# Reshaping a nanobody for a bacterial ABM domain protein

A helix-borne tyrosine, offering both a ring to pack against and a hydroxyl to hydrogen-bond with, marks one end of the site on our target, a bacterial ABM domain-containing protein.

Target sequence: MSIGRVTVLEFQSPEDVDAAEAYYEKIRDQAFPTLELVLNIRTGPTSLMSIATYPSYDAAARNLPARQVFQKEVRARVTDTFYHEGDITYFFQNAVPVVEKERQP

Starting nanobody (VHH) sequence: QVQLQESGGGLVQAGGSLRLSCKASGIISRIEYMTWYRQAPGKERELVALIYKNGRTYTVDSVKGRFTISRDNVQNTVYLEMNNLKPEDTAVYYCNAFDWRYADNYWGQGTQVTVSS

Every structure and binding outcome here comes from computation, not experiment. Residues are numbered sequentially along each chain, not by an antibody scheme. Each variant mutates the baseline, the best binder so far, and is compared with it.

## 1. What do F98Y and D104E do in CDR3?

The pair is predicted to be neutral, so the baseline stays. Binder Tyr98 keeps the phenylalanine's packing against target Gln68 and Gln71 and adds a hydrogen bond to Gln71. Neither acid at position 104 holds a steady contact. An extra hydrogen bond need not improve a design.

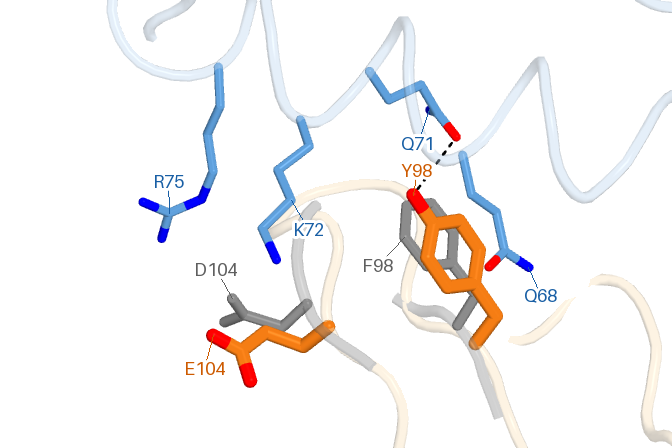
F98Y and D104E, with old side chains gray, new ones orange, and target Gln68, Gln71, Lys72 and Arg75 blue. Here and below, any dashes link polar atoms that lie close in one sampled model; the text goes by what most predictions agree on, which may be fewer bonds.

## 2. How does the CDR3 mutation R101Q fare?

The modelled interaction gets stronger, and R101Q joins the baseline. Binder Arg101 forms a salt bridge with target Asp80, whereas Gln101 rests against Asp80 and hydrogen-bonds to the backbone of target Thr79 and Thr81. An amide, which both donates and accepts hydrogen bonds, may suit this strand better.

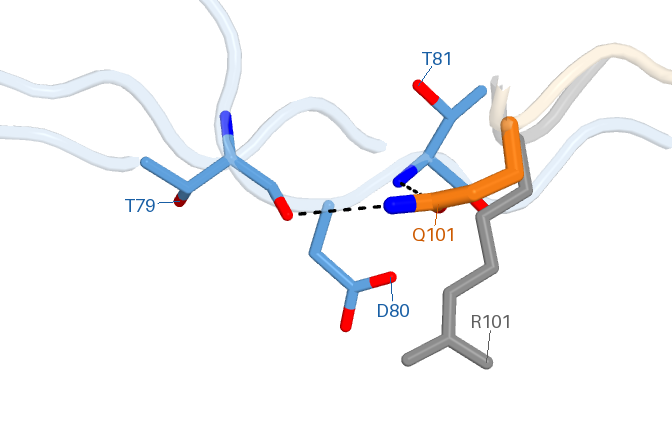
R101Q with target Thr79, Asp80 and Thr81.

## 3. What about a larger ring in CDR2, Y58W?

Computed binding hardly moves, and the baseline stands. Both rings lie against target Asp58 and Ala61, and tryptophan adds a hydrogen bond to that aspartate. Binder Asp61 now also sits near it, and their repulsion may offset the bond.

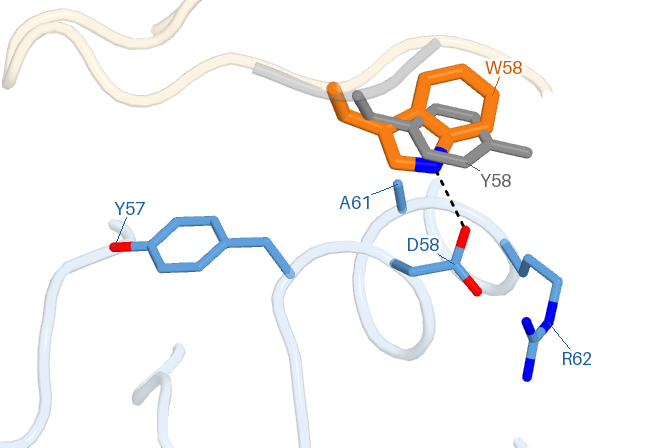
Y58W with target Tyr57, Asp58, Ala61 and Arg62.

## 4. What follows from N54F in CDR2 and Q101L in CDR3?

A large predicted loss follows, and both are discarded. Binder Asn54 hydrogen-bonds to target Tyr57, but Phe54 finds no stable partner. Binder Leu101 touches target Asp80 and Thr81, yet cannot make glutamine's bonds to the backbone. Either missing amide could be responsible.

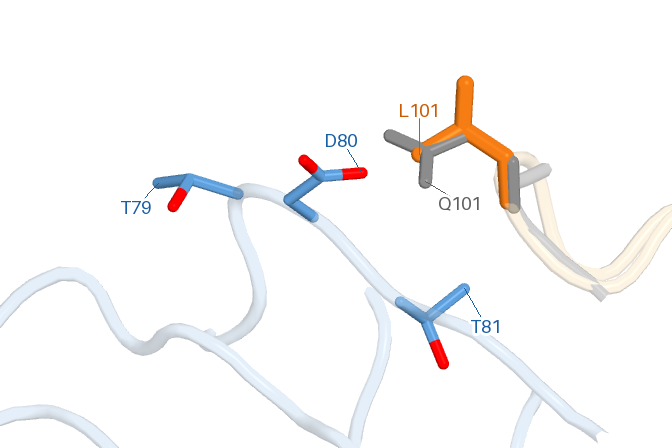
Q101L with target Thr79, Asp80 and Thr81.

## 5. How do Y58N in CDR2 and N105V in CDR3 compare?

Computed binding goes down sharply, so neither stays. In the baseline, binder Tyr58 leans on target Asp58 and Ala61, while binder Asn105 grazes target Gln68 and Lys72. The variant cannot be placed reliably on the target, so blaming the lost ring is only a guess.

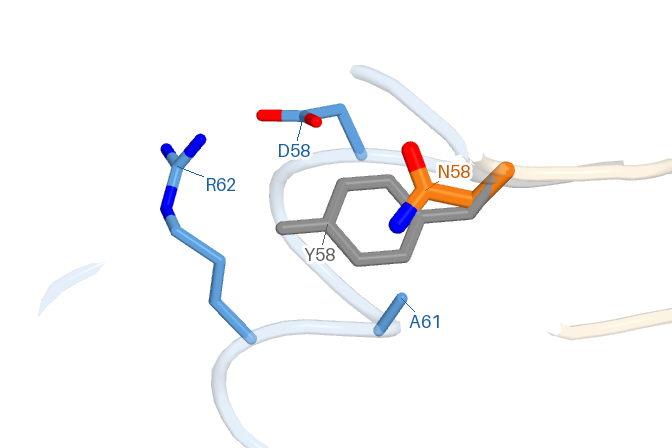
Y58N, laid onto the baseline's pose, with target Asp58, Ala61 and Arg62.

## 6. What if F98Y is paired with Q101H in CDR3?

This variant is predicted to be deleterious and is dropped. Binder Tyr98 again bonds to target Gln71. Binder His101 hydrogen-bonds to target Asp80 but loses the backbone bonds to Thr79 and Thr81. Histidine is the likelier cause, since F98Y also appears in a neutral pair.

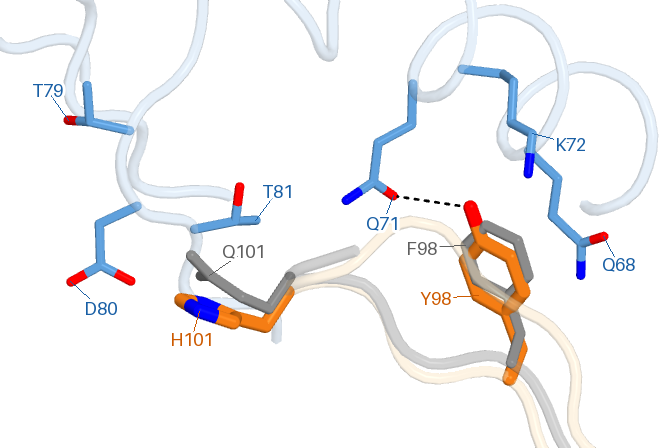
Q101H and F98Y with target Gln68, Gln71, Thr79, Asp80 and Thr81.

## 7. Where do N54Y in CDR2 and Y102I in CDR3 lead?

The modelled interaction gets much weaker, and the baseline holds. Binder Ile102 makes a backbone hydrogen bond to target Arg75, which tyrosine only brushes, but binder Trp100 loses its backbone bond to target Gln71. Binder Tyr54 forfeits the bond to target Tyr57. Both rings tried at 54 accompany large predicted losses, suggesting a preference for the small amide, though neither is tested alone.

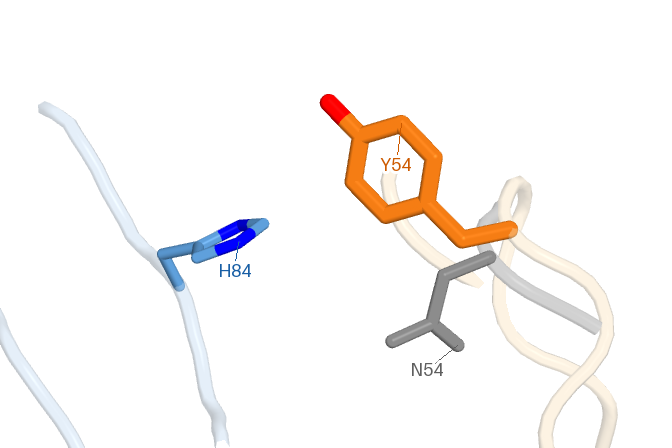
N54Y, with the old binder laid onto the new pose and target His84 drawn.

## 8. What does an acid do in CDR1, as Y33D?

It is predicted to be neutral and is not adopted. Binder Tyr33 contacts target Leu64 and hydrogen-bonds to Gln68; Asp33 gives up both and approaches the like charge of target Glu85. Binder Tyr52 may compensate, trading its Glu85 bond for contact with target Ile3 and bonds to the backbone of Tyr57 and Ala61.

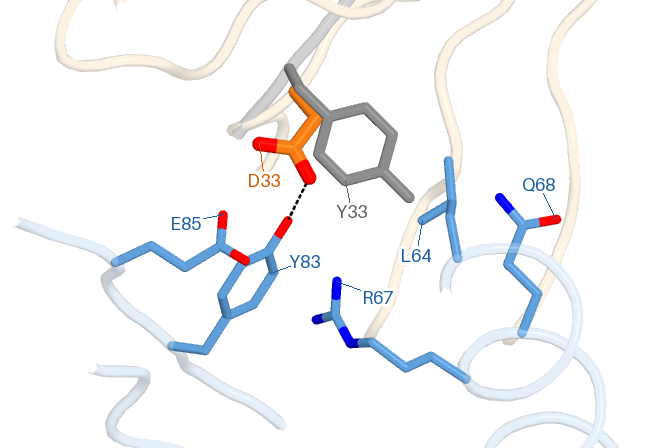
Y33D with target Leu64, Gln68, Tyr83 and Glu85.

## 9. What happens when Y58W comes with N105E in CDR3?

Computed binding goes up, and both mutations are carried forward. Binder Trp58 again hydrogen-bonds to target Asp58. Where Asn105 scarcely reaches the target, Glu105 forms a salt bridge with target Lys72 and a hydrogen bond to Gln68. Since Y58W alone is neutral on this baseline, the glutamate probably makes the difference, alone or together with tryptophan.

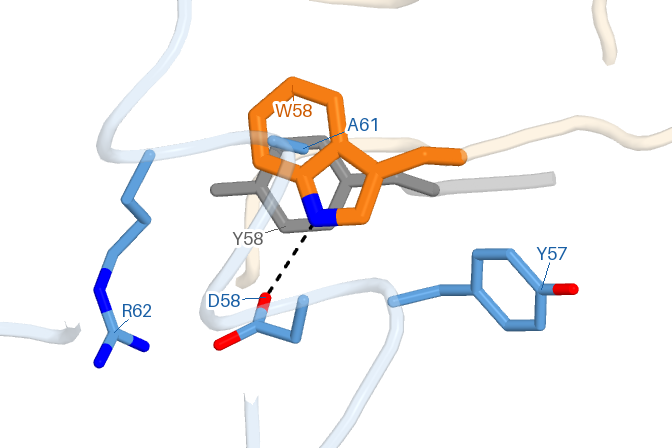
Y58W with target Tyr57, Asp58, Ala61 and Arg62.

## 10. How do the smaller Y33V in CDR1 and W100Y in CDR3 fare?

They give a predicted loss and are set aside. Binder Val33 retains target Leu64 but lets go of Gln68 and Tyr83. Binder Tyr100 gains a hydrogen bond to target Gln68 but lacks tryptophan's contacts with Arg67 and Thr81. Reduced packing at either position is a plausible cause.

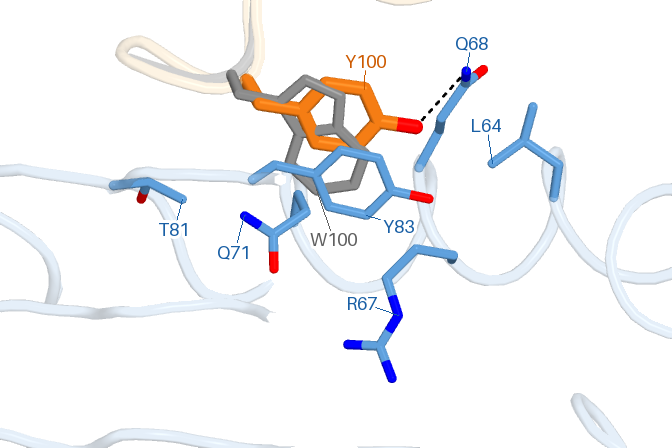
W100Y with target Arg67, Gln68, Gln71, Thr81 and Tyr83.

## 11. What comes of R56Y in CDR2 and D104L in CDR3?

The pair is predicted to be strongly deleterious, leaving the baseline unchanged. Salt bridges vanish between binder Arg56 and target Glu85, and between binder Asp104 and target Arg75. Binder Tyr56 still lies against target Tyr57, without arginine's hydrogen bond. Lost charge pairing probably matters, though the mutations' shares cannot be separated.

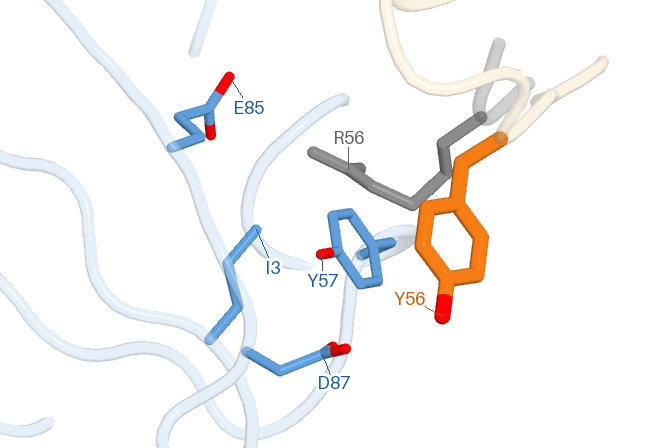
R56Y with target Ile3, Tyr57, Glu85 and Asp87.

## 12. What if Y33D is combined with Y52I in CDR2?

The result is a predicted gain and a new baseline. Binder Asp33 keeps contact with target Leu64 and hydrogen-bonds to Tyr83 instead of Gln68. Binder Ile52 loses tyrosine's bond to target Glu85 and only skims the surface. These contacts do not readily explain the gain, but Y33D's earlier neutrality hints that Y52I or the changed surroundings matter.

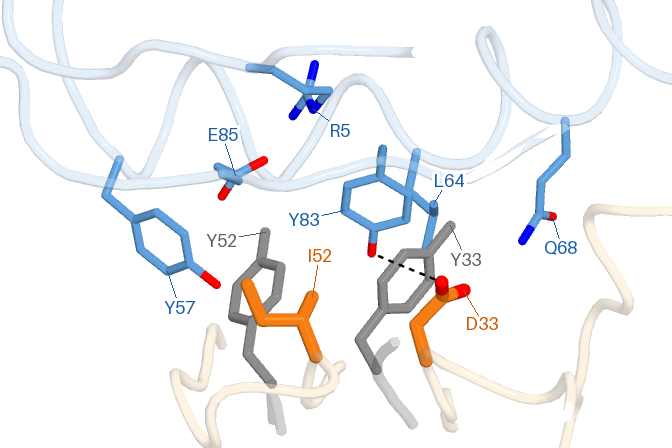
Y33D and Y52I with target Tyr57, Leu64, Gln68, Tyr83 and Glu85.

## 13. What do R56N in CDR2 and Y102T in CDR3 do?

Computed binding stays about level, and neither is kept. Binder Asn56 remains against target Tyr57 but loses arginine's salt bridge, here with Asp87. Binder position 102 still only brushes target Arg75, while binder Trp100 regains its backbone bond to target Gln71. The bridge thus seems dispensable, or its loss is offset.

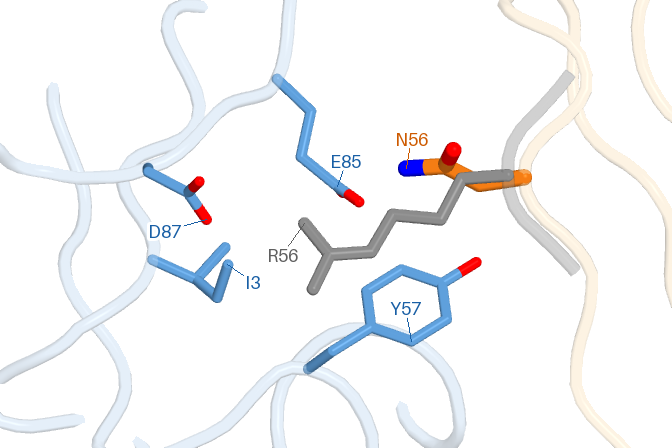
R56N with target Ile3, Tyr57, Glu85 and Asp87.

## 14. How about L50I in CDR2 with D99G in CDR3?

Together they are predicted to be beneficial, and both enter the baseline. Binder Ile50 touches target Ala61 and Leu64 just as leucine does, and position 99 has no lasting contact either way. Elsewhere, binder Asp33 bonds to target Gln68 and binder Asp61 pairs with target Arg62, while binder Arg30 releases target Asp80 and Thr81. The effect may be indirect, through isoleucine's branching or glycine's flexibility.

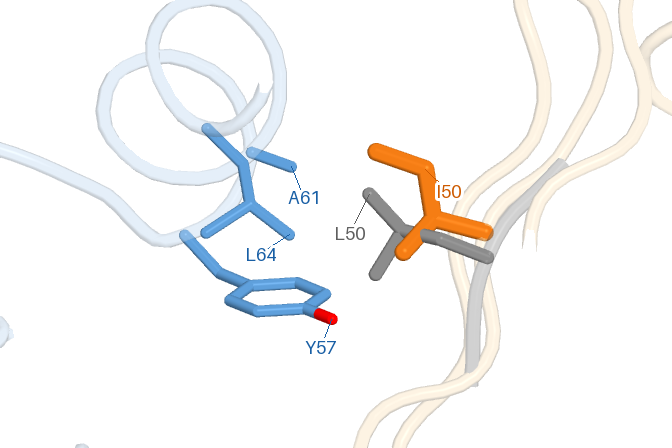
L50I with target Tyr57, Ala61 and Leu64.

## 15. What follows from the conservative W58Y in CDR2 and E105D in CDR3?

The modelled interaction gets weaker, so the baseline remains. Binder Asp105 preserves the salt bridge with target Lys72. Binder Tyr58 lacks tryptophan's hydrogen bond to target Asp58 and its contact with Tyr57, and nearby salt bridges rearrange. That points toward position 58 without clearing the shorter acid.

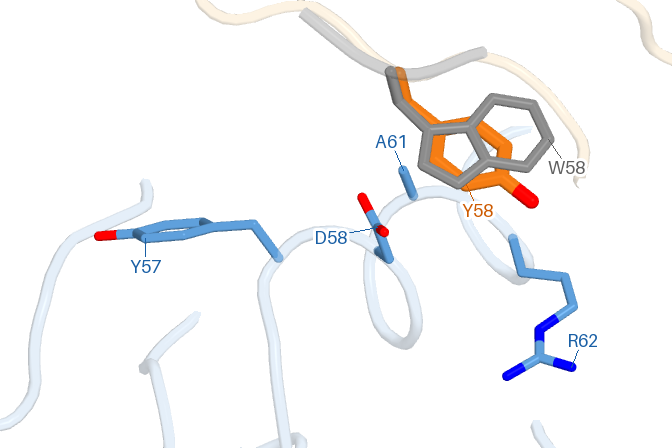
W58Y with target Tyr57, Asp58, Ala61 and Arg62.

## 16. What happens with E32S in CDR1 and A103E in CDR3?

Computed binding drops steeply, and both are rejected. Binder position 32 has only glancing contact before and after. Binder Ala103 nestles against target Gln71, Lys72 and Arg75, its backbone bonding to Arg75. Glu103 holds none of these, and the binder shifts on the target. Glutamate may be too large here, despite the positive charges nearby.

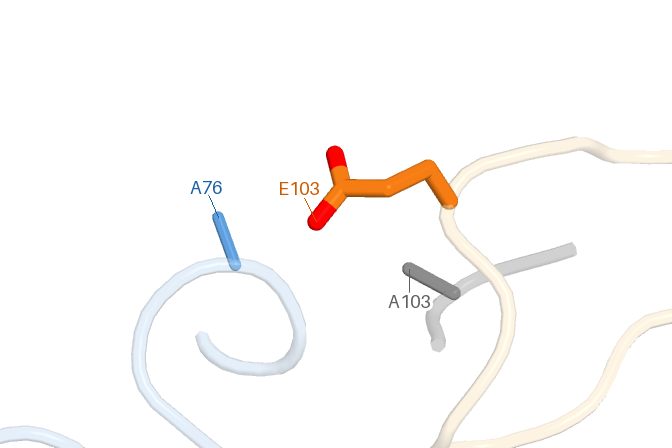
A103E, with the old binder laid onto the new pose and target Ala76 drawn.

## What this target wants from a binder

The best design is variant 14, carrying Y33D, L50I, Y52I, Y58W, D99G, R101Q and N105E. Its predicted binding is far stronger than the starting nanobody's, and its interface is confidently modelled.

Final sequence: QVQLQESGGGLVQAGGSLRLSCKASGIISRIEDMTWYRQAPGKERELVAIIIKNGRTWTVDSVKGRFTISRDNVQNTVYLEMNNLKPEDTAVYYCNAFGWQYADEYWGQGTQVTVSS

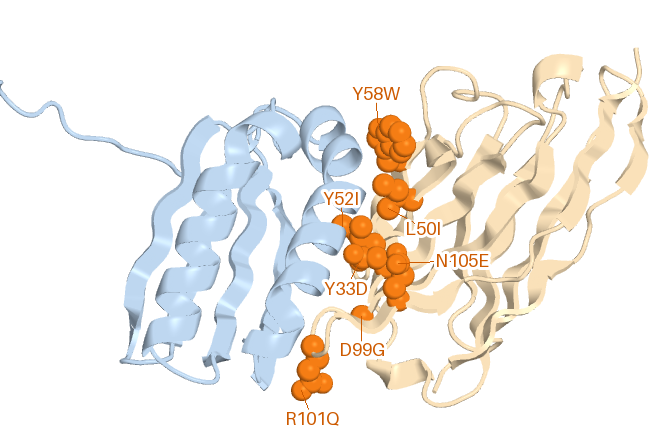
The final complex, with the target pale blue, the binder pale orange, and side chains that differ from the start as orange spheres.

In CDR3, the predictions favor aromatic Phe98 and Trp100 against target Gln68 and Gln71, a small Ala103 beside target Arg75, and acidic Glu105 opposite target Lys72. At binder position 101 they favor glutamine, which ends up hydrogen-bonded to target Asp80.

In CDR2, they favor a broad Trp58 over target Tyr57, Asp58, Ala61 and Arg62, with aliphatic Ile50 against target Ala61 and Leu64. Binder Ile52 is favored in company with CDR1's Asp33, a hydrogen-bond partner for target Gln68.

The predictions argue against rings at binder position 54, smaller residues at 58 or 100, leucine or histidine at 101, glutamate at 103, and removing the charges at 56 and 104 together. Each warning comes from paired mutations, so the blame on any single position remains an inference.